The target is replication factor A protein 3 from Mucorales fungi, a small subunit of the complex that protects single-stranded DNA. The site spans several strands, neighboring loops and a helical patch, and the binder is an antibody Fv.

Target sequence: MDKPTPRINSSLREKYIGQTVRVIGKLVSLSGDTAVLESTDNGQILVHVNGESRWGTDYIEVIGQVEPDFTLKEFKTTNLGNDFS

Starting Fv: VH: DVQLQESGPSLVKPSQTLSLTCSVTGDSIRLQIWSWIRKFPGNRLEYMGYVHNSEHIEYNPSLKSRISITRDTSKNQYYLDLNSVTTEDTATYYCANFVLKYWGQGTLVTVSA VL: DIVLTQSPATLSVTPGNSVSLSCRASQSVRSNLHWYQQKSHESPRLLIKFATTLESGIPSRFSGSGSGTDFTLSINSVETEDFGMYFCQQSSSLPFTFGGGTKLEIK

Predicted starting complex, target first:
């Protein structure tokens, strides 16, 4: 069994550069091909997306690759609803 | 606990460059997104822009030709440069994090001959 | 730019009474609308994030409601420390924009 994709917060990105991770966050802004999420540690993660239409709730899980500049290149999003804990 | 503090001149002459420093303590600026905001006389607030480690920088389009926001992670500081100022740039300048939760004290900059 | 229009511009209230402040956006900002208090010679203080979420450390007499284009900040039983300026701010798109403010003053 392959190891599960690690779930990280904003502070851990440096340790996971080049790796596929999952991040849960609250959508702060979405403009063009850039979204910003507030992670569980209250830090912000800049996410590069291909458009905006699949971001339908306030809480989102993003699966993506951590880039050397600490951005997240999005592969997949999952809407988690508007009341997540 | 994150704290921000602005520093720089309080008086700038027209046509000069307004340069401000934000010093951040309690967290590294390296991984986060940092903003500049200003408040004009009459209580109008204007978001000026932000800087990110990726060199991903977004400026208010109204300022795009005159503004530069940069950072120095070794000093844990980020900077505002506003070129070619006029008296209309007189305002209180604030540094803040991206979500505008943590704010500096603000620094009044007067542009006057 | 998304224009935020706050009303009323000034609201006079006797301490102990309740008030509501309005913020209207020129286009939908979904729930990405935030409320700030600013007292004289102080920095803005975040009260409500994402339209309805009370920020940690803010008294429960503050509450927010609305989504889309119409938003309300409510203060139940205003206290003397609540007088000052109140601003709404949208983060739905850049540049972030602020409303013109509502001054809450003693009647």

Every structure and outcome here is computed rather than measured. Antibody residues carry H: or L: for the heavy or light chain and are numbered sequentially along each; target residues have no prefix. Each mutant is built on and compared with the working design, the best so far.

## H:F98W + H:V99I

Is H:F98W + H:V99I bad news for binding? Yes, predicted binding suffers badly. In CDR-H3, H:F98 rests against V28 and V36, and H:V99 against V28 and Q44. Both replacements are larger and may crowd this surface, but the mutant has no reliable pose in which to check.

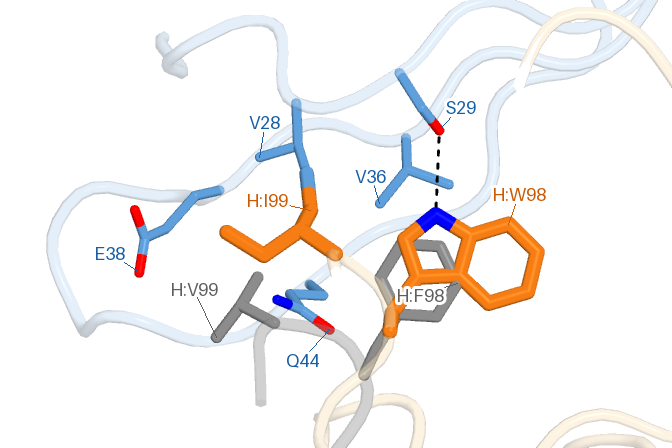
H:F98W + H:V99I near V28, V36 and Q44, with old side chains gray, new ones orange and target residues blue. The close-ups each come from a single predicted structure, whose polar contacts are dashed; the description keeps to bonds found in a majority of the models.

## H:R30T + H:N53S

Is binding preserved with H:R30T + H:N53S? No, it is predicted to fall sharply, and the mutant cannot be placed with confidence. H:R30 forms a salt bridge with E14 and leans on F70, whereas H:N53 only grazes D69. Losing the positive charge is the likelier cause.

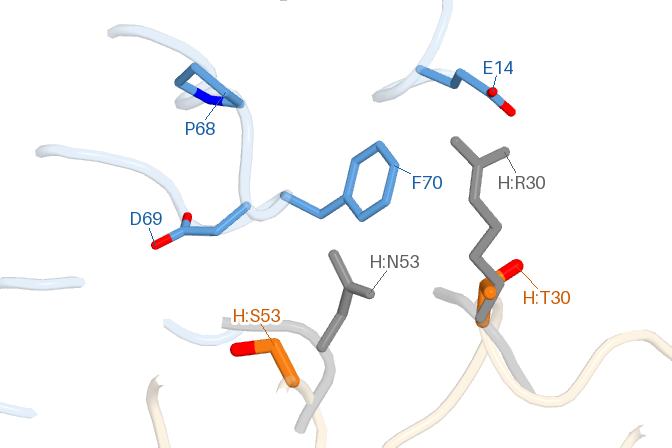
H:R30T + H:N53S overlaid on the earlier pose, near E14, D69 and F70.

## H:Q32V + L:F50R

How would H:Q32V + L:F50R change the interaction? It would be expected to weaken it greatly, leaving no dependable pose. H:Q32 touches G43 and hydrogen-bonds to the Q44 backbone, while L:F50 covers K26 and V28. Valine's side chain cannot hydrogen-bond, and arginine brings positive charge toward K26, so either could be responsible.

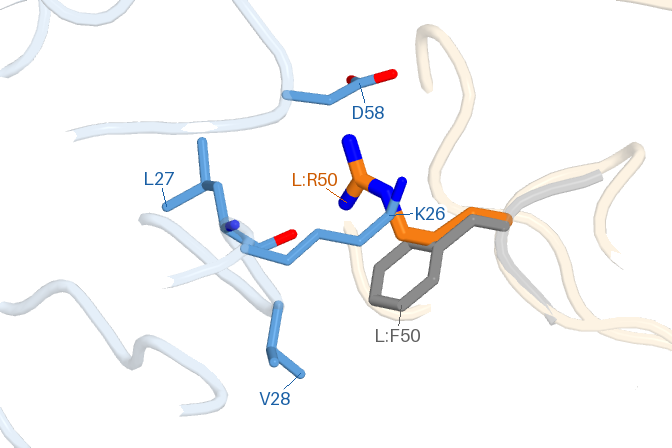
L:F50R overlaid on the earlier pose, near K26 and V28.

## H:R30E + H:N53L

Is H:R30E + H:N53L a stronger binder? No, it is modelled as far weaker, with an uncertain pose. Glutamate would face E14 with a like charge, and leucine puts a greasy group near D69. Both mutants lacking H:R30 fare badly, though both also alter H:N53.

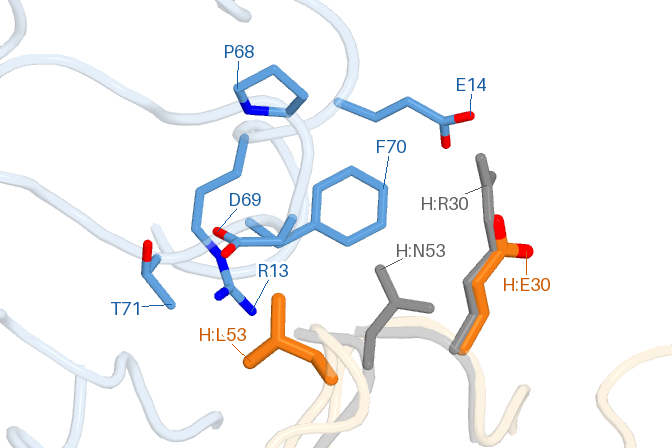
H:R30E + H:N53L overlaid on the earlier pose, near E14, D69 and F70.

## L:R30K + L:S31F

Would I regret ordering L:R30K + L:S31F? Probably, since predicted binding gets much worse. L:R30 only brushes L27, T57 and D58, and L:S31 just reaches D58. Phenylalanine may be too bulky here, but these faint contacts explain little, and no trustworthy pose emerges.

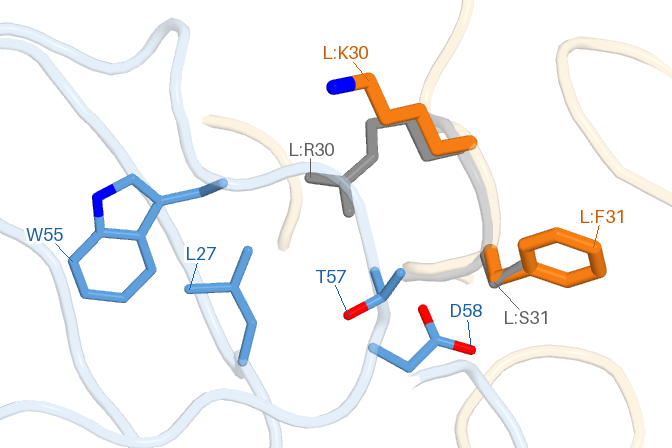
L:R30K + L:S31F overlaid on the earlier pose, near L27, T57 and D58.

## H:Q32G + L:N32R

Does H:Q32G + L:N32R spell trouble for binding? No, predicted binding rises, and this becomes the working design. Where L:N32 skimmed L27 and V28, arginine lies along L27, hydrogen-bonds to its backbone and forms a salt bridge with D58. L:S31 also gains a hydrogen bond to D58, and L:L94 meets the target's S31. Glycine gives up the G43 and Q44 contacts, so the light chain's gains plausibly outweigh that loss.

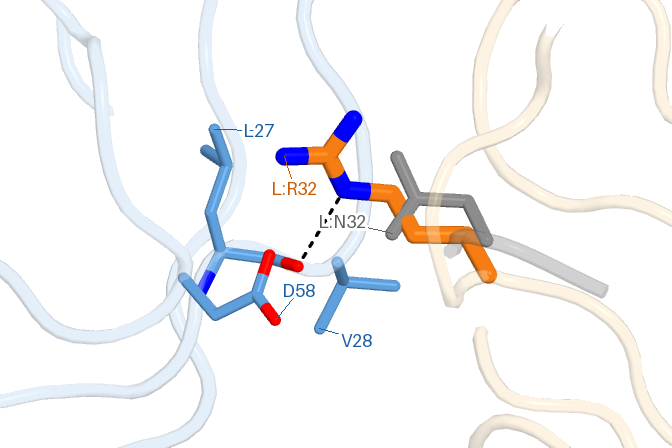
L:N32R beside L27, V28 and D58.

## H:V99T + L:S92I

Does binding survive H:V99T + L:S92I? It survives and improves in the prediction, so both substitutions carry forward. Threonine keeps valine's contacts with V28 and Q44, and isoleucine keeps the backbone-to-backbone hydrogen bond with L30. Elsewhere, L:R32 settles against D58 and H:L31 against S11, while light-chain contacts with G56 and S31 and the L:S31 bond to D58 disappear. This exchange offers no clear explanation.

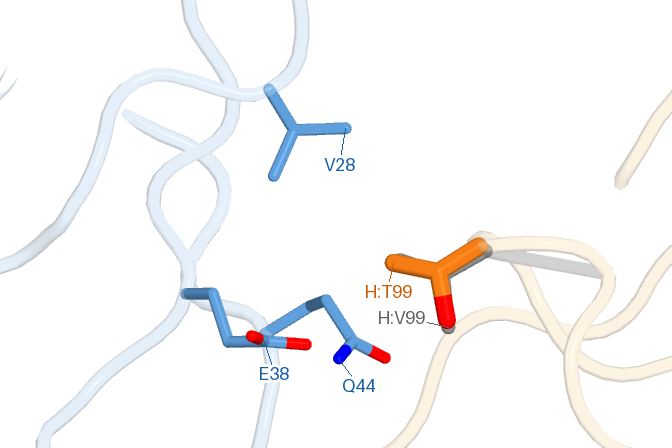
H:V99T beside V28, E38 and Q44.

## H:I33S + L:R32K

What would H:I33S + L:R32K do to the interaction? It would weaken it severely, by prediction. Serine loses the hydrophobic contact H:I33 makes with V36. Lysine retains the L27 contacts and D58 salt bridge, but not arginine's packing against V28 and D58. H:F98 also slips off V28, suggesting that charge pairing cannot make up for a looser fit.

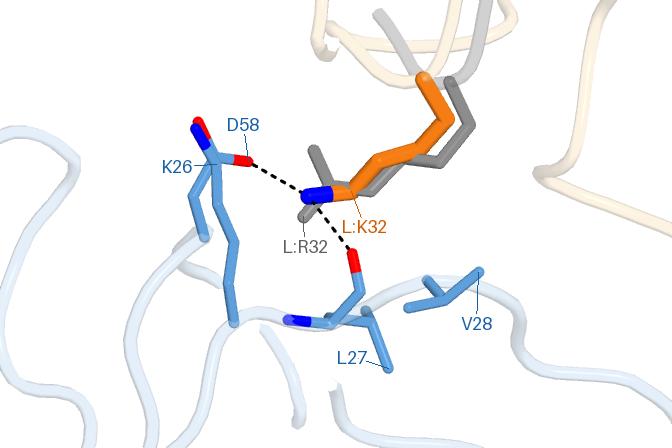
L:R32K beside L27, V28 and D58.

## H:N53S + H:E55R

Does H:N53S + H:E55R bind more strongly? Yes, it is predicted to, and it becomes the working design. Serine touches D69 more lightly than H:N53 now does, and H:R55 hardly reaches it, just like the glutamate before. Swapping negative for positive near an aspartate may help at a distance, though direct contacts don't explain the gain. Serine's acceptability here also points to H:R30T as the earlier culprit.

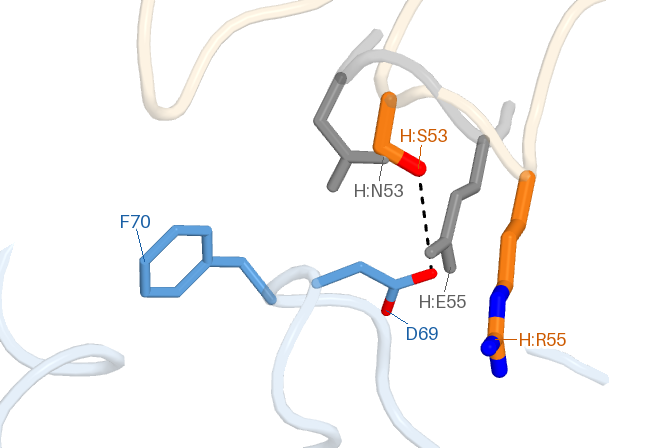
H:N53S + H:E55R beside D69 and F70.

## H:G32Q + L:I92S

Is H:G32Q + L:I92S bad news for the interface? Yes, computed binding drops steeply. Glutamine recovers its G43 and Q44 contacts, and serine keeps the backbone bond to L30. However, L:R32 loses its packing against V28 and D58, and L:R30 shifts its hydrogen bond from the W55 backbone to G56. The seating of CDR-L1 may matter more than the recovered contacts.

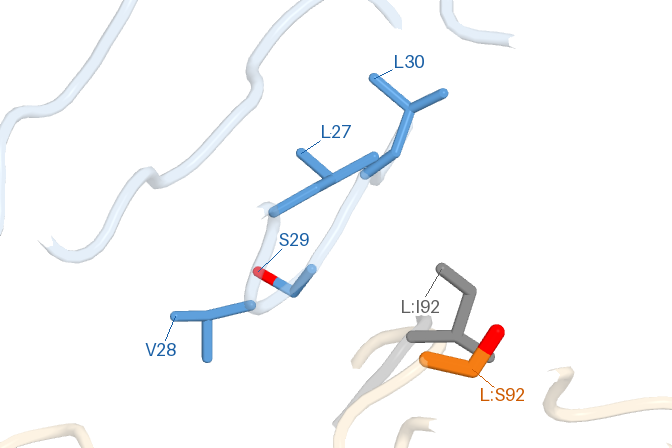
L:I92S beside V28, S29 and L30.

## H:Y50H + L:F50Y

Is binding maintained with H:Y50H + L:F50Y? No, it is predicted to decline. Histidine loses the contact H:Y50 has with L46, and H:H52 leaves L46 too. L:Y50 stays on K26, but both it and L:R32 come away from V28. A new hydrogen bond from H:S53 to the D69 backbone apparently cannot repay the lost hydrophobic cover.

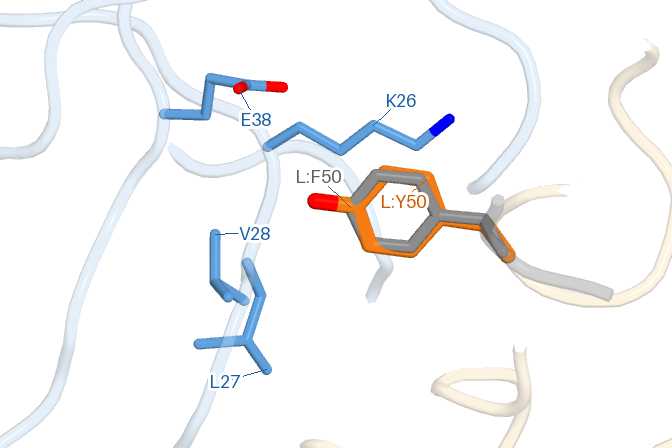
L:F50Y beside K26, V28 and E38.

## H:S53N + L:R30I

How would H:S53N + L:R30I affect the interaction? It would weaken the modelled binding. Asparagine turns a faint touch on D69 into a hydrogen bond to its backbone, while isoleucine loses the L:R30 bond to the W55 backbone and finds no lasting partner. That suggests the light-chain position suits a long hydrogen-bond donor, although neither substitution is tested alone.

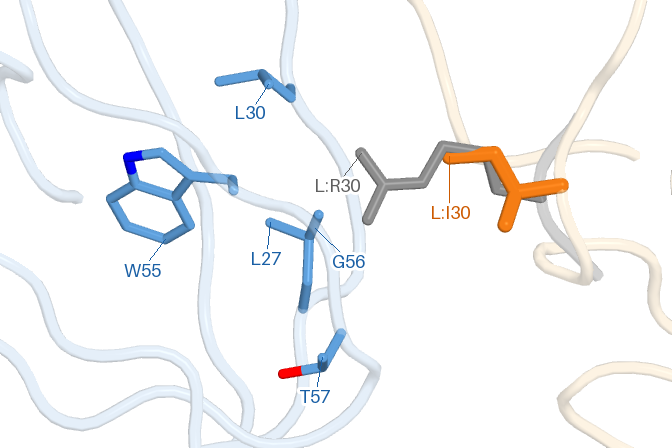
L:R30I beside W55, G56 and T57.

## H:L31G + H:F98L

Is H:L31G + H:F98L a tighter binder? No, it is predicted to bind about as well, and the working design stays. Glycine loses F70 but keeps the backbone hydrogen bond to R13; leucine loses V28 but holds V36. New hydrogen bonds from H:H52 and H:H56 to T71 may offset the reduced packing.

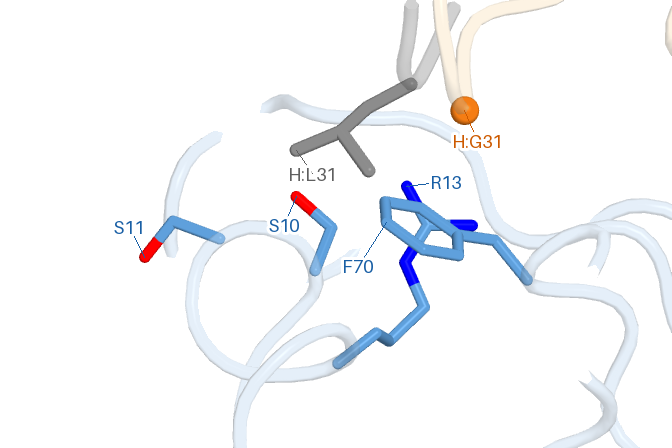
H:L31G beside S11, R13 and F70.

## H:L31V + H:S53R

Is H:L31V + H:S53R an order I'd regret? Probably, as expected binding is far worse. Valine still touches F70 but loses the backbone bond to R13 that even glycine kept. Arginine presses against D69 and F70, where serine only skirted D69. Valine's branching near the backbone, or arginine's bulk, may displace the loops.

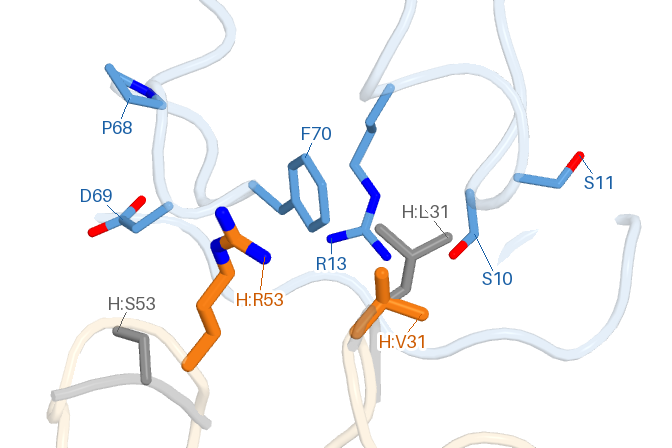
H:L31V + H:S53R beside R13, D69 and F70.

## L:K49H + L:I92T

Does L:K49H + L:I92T hurt binding? Yes, the predicted loss is large. Histidine is as marginal to E38 as lysine was, and threonine keeps the backbone bond to L30. Yet L:R30 again moves from W55 to G56, and L:R32 loses its packing on D58. Both mutants that replace L:I92 share this shift, so isoleucine may help position CDR-L1.

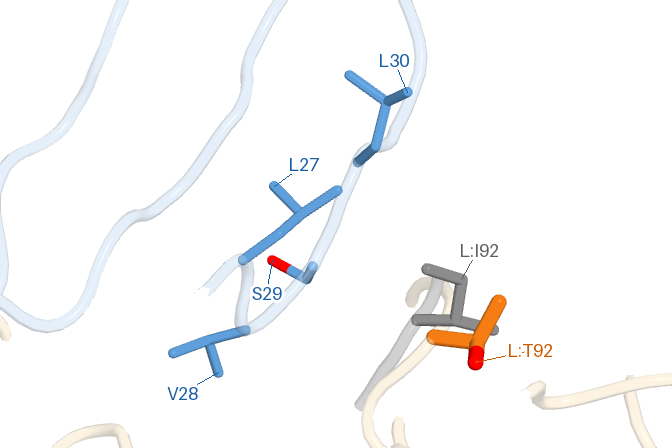
L:I92T beside V28, S29 and L30.

## L:F50E + L:S91Y

Does binding hold up with L:F50E + L:S91Y? No, it is greatly reduced in the prediction. Glutamate trades aromatic packing on K26 and V28 for a K26 salt bridge, but sits near the likewise negative D58. Tyrosine still touches V28 but lacks serine's hydrogen bond to its backbone. L:R32 and L:L94 lose packing too, so the new salt bridge seems to come at too high a price.

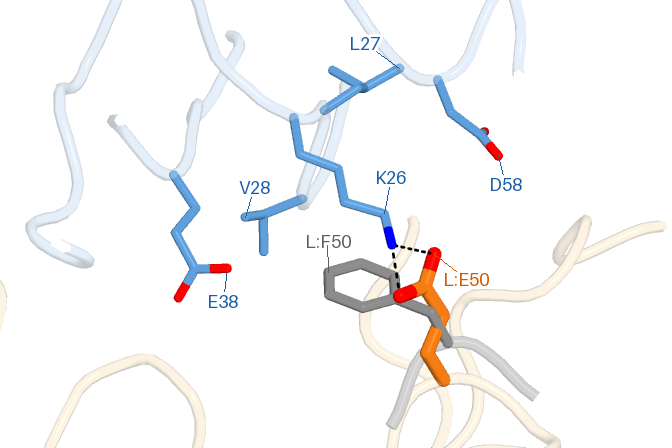
L:F50E beside K26, V28 and D58.

## H:H56R + L:R32F

How would the interaction respond to H:H56R + L:R32F? It would be expected to weaken. H:R56 keeps histidine's contacts with L46 and H48 and adds salt bridges to E67 and D69. Phenylalanine lies against L27, V28 and S29, but cannot bond to the L27 backbone or pair with D58. Those losses seem to dominate, even though L:R30 picks up a D58 salt bridge.

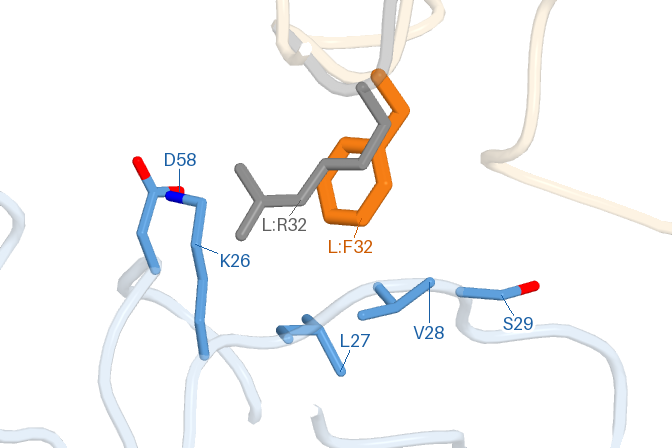
L:R32F beside L27, V28, S29 and D58.

## H:N97L + L:R32N

Is H:N97L + L:R32N a gain or a loss for binding? Seemingly a loss, going by the prediction. Leucine makes fuller contact with Q44 than H:N97 does. L:N32 hydrogen-bonds to the L27 and V28 backbones but lacks arginine's packing and charge. Once more, L:R30 pairing with D58 appears to be an incomplete substitute.

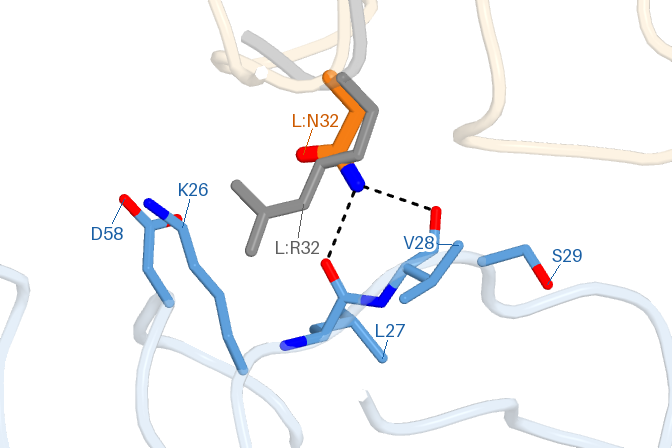
L:R32N beside L27, V28 and D58.

## The final design

The best design carries H:Q32G + H:N53S + H:E55R + H:V99T + L:N32R + L:S92I. It is predicted to bind far better than the start, with a confidently modelled interface.

Final Fv: VH: DVQLQESGPSLVKPSQTLSLTCSVTGDSIRLGIWSWIRKFPGNRLEYMGYVHSSRHIEYNPSLKSRISITRDTSKNQYYLDLNSVTTEDTATYYCANFTLKYWGQGTLVTVSA VL: DIVLTQSPATLSVTPGNSVSLSCRASQSVRSRLHWYQQKSHESPRLLIKFATTLESGIPSRFSGSGSGTDFTLSINSVETEDFGMYFCQQSISLPFTFGGGTKLEIK

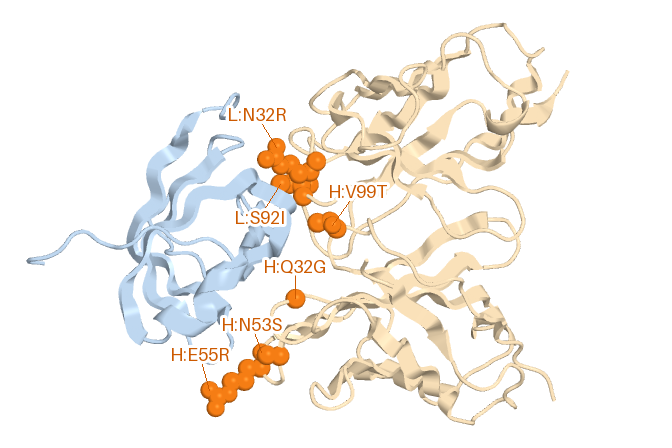
The final complex, with the target pale blue, the binder pale orange and side chains that differ from the start as orange spheres.

## What this target wants

The predictions favor a light chain fitted closely to the K26–L30 strand and D58. L:R32 combines packing, a hydrogen bond to the backbone and a salt bridge; mutants with lysine, phenylalanine or asparagine there all fare worse. Around it, they favor aromatic L:F50 over K26 and V28, small polar L:S91 at the V28 backbone, L:R30 reaching W55, and hydrophobic L:I92, whose benefit seems indirect.

On the heavy chain, they favor positive H:R30 opposite E14, a backbone bond from H:L31 to R13, and hydrophobic cover from H:I33 and H:F98 on V36 and H:Y50 on L46. Smaller side chains at H:L31 and H:F98 are tolerated together.

Because substitutions come in pairs, these individual preferences are inferences. They argue against acidic residues near E14 or D58, extra bulk at H:F98 and its neighbor, and trading close packing or bonds to the target's backbone for a new salt bridge.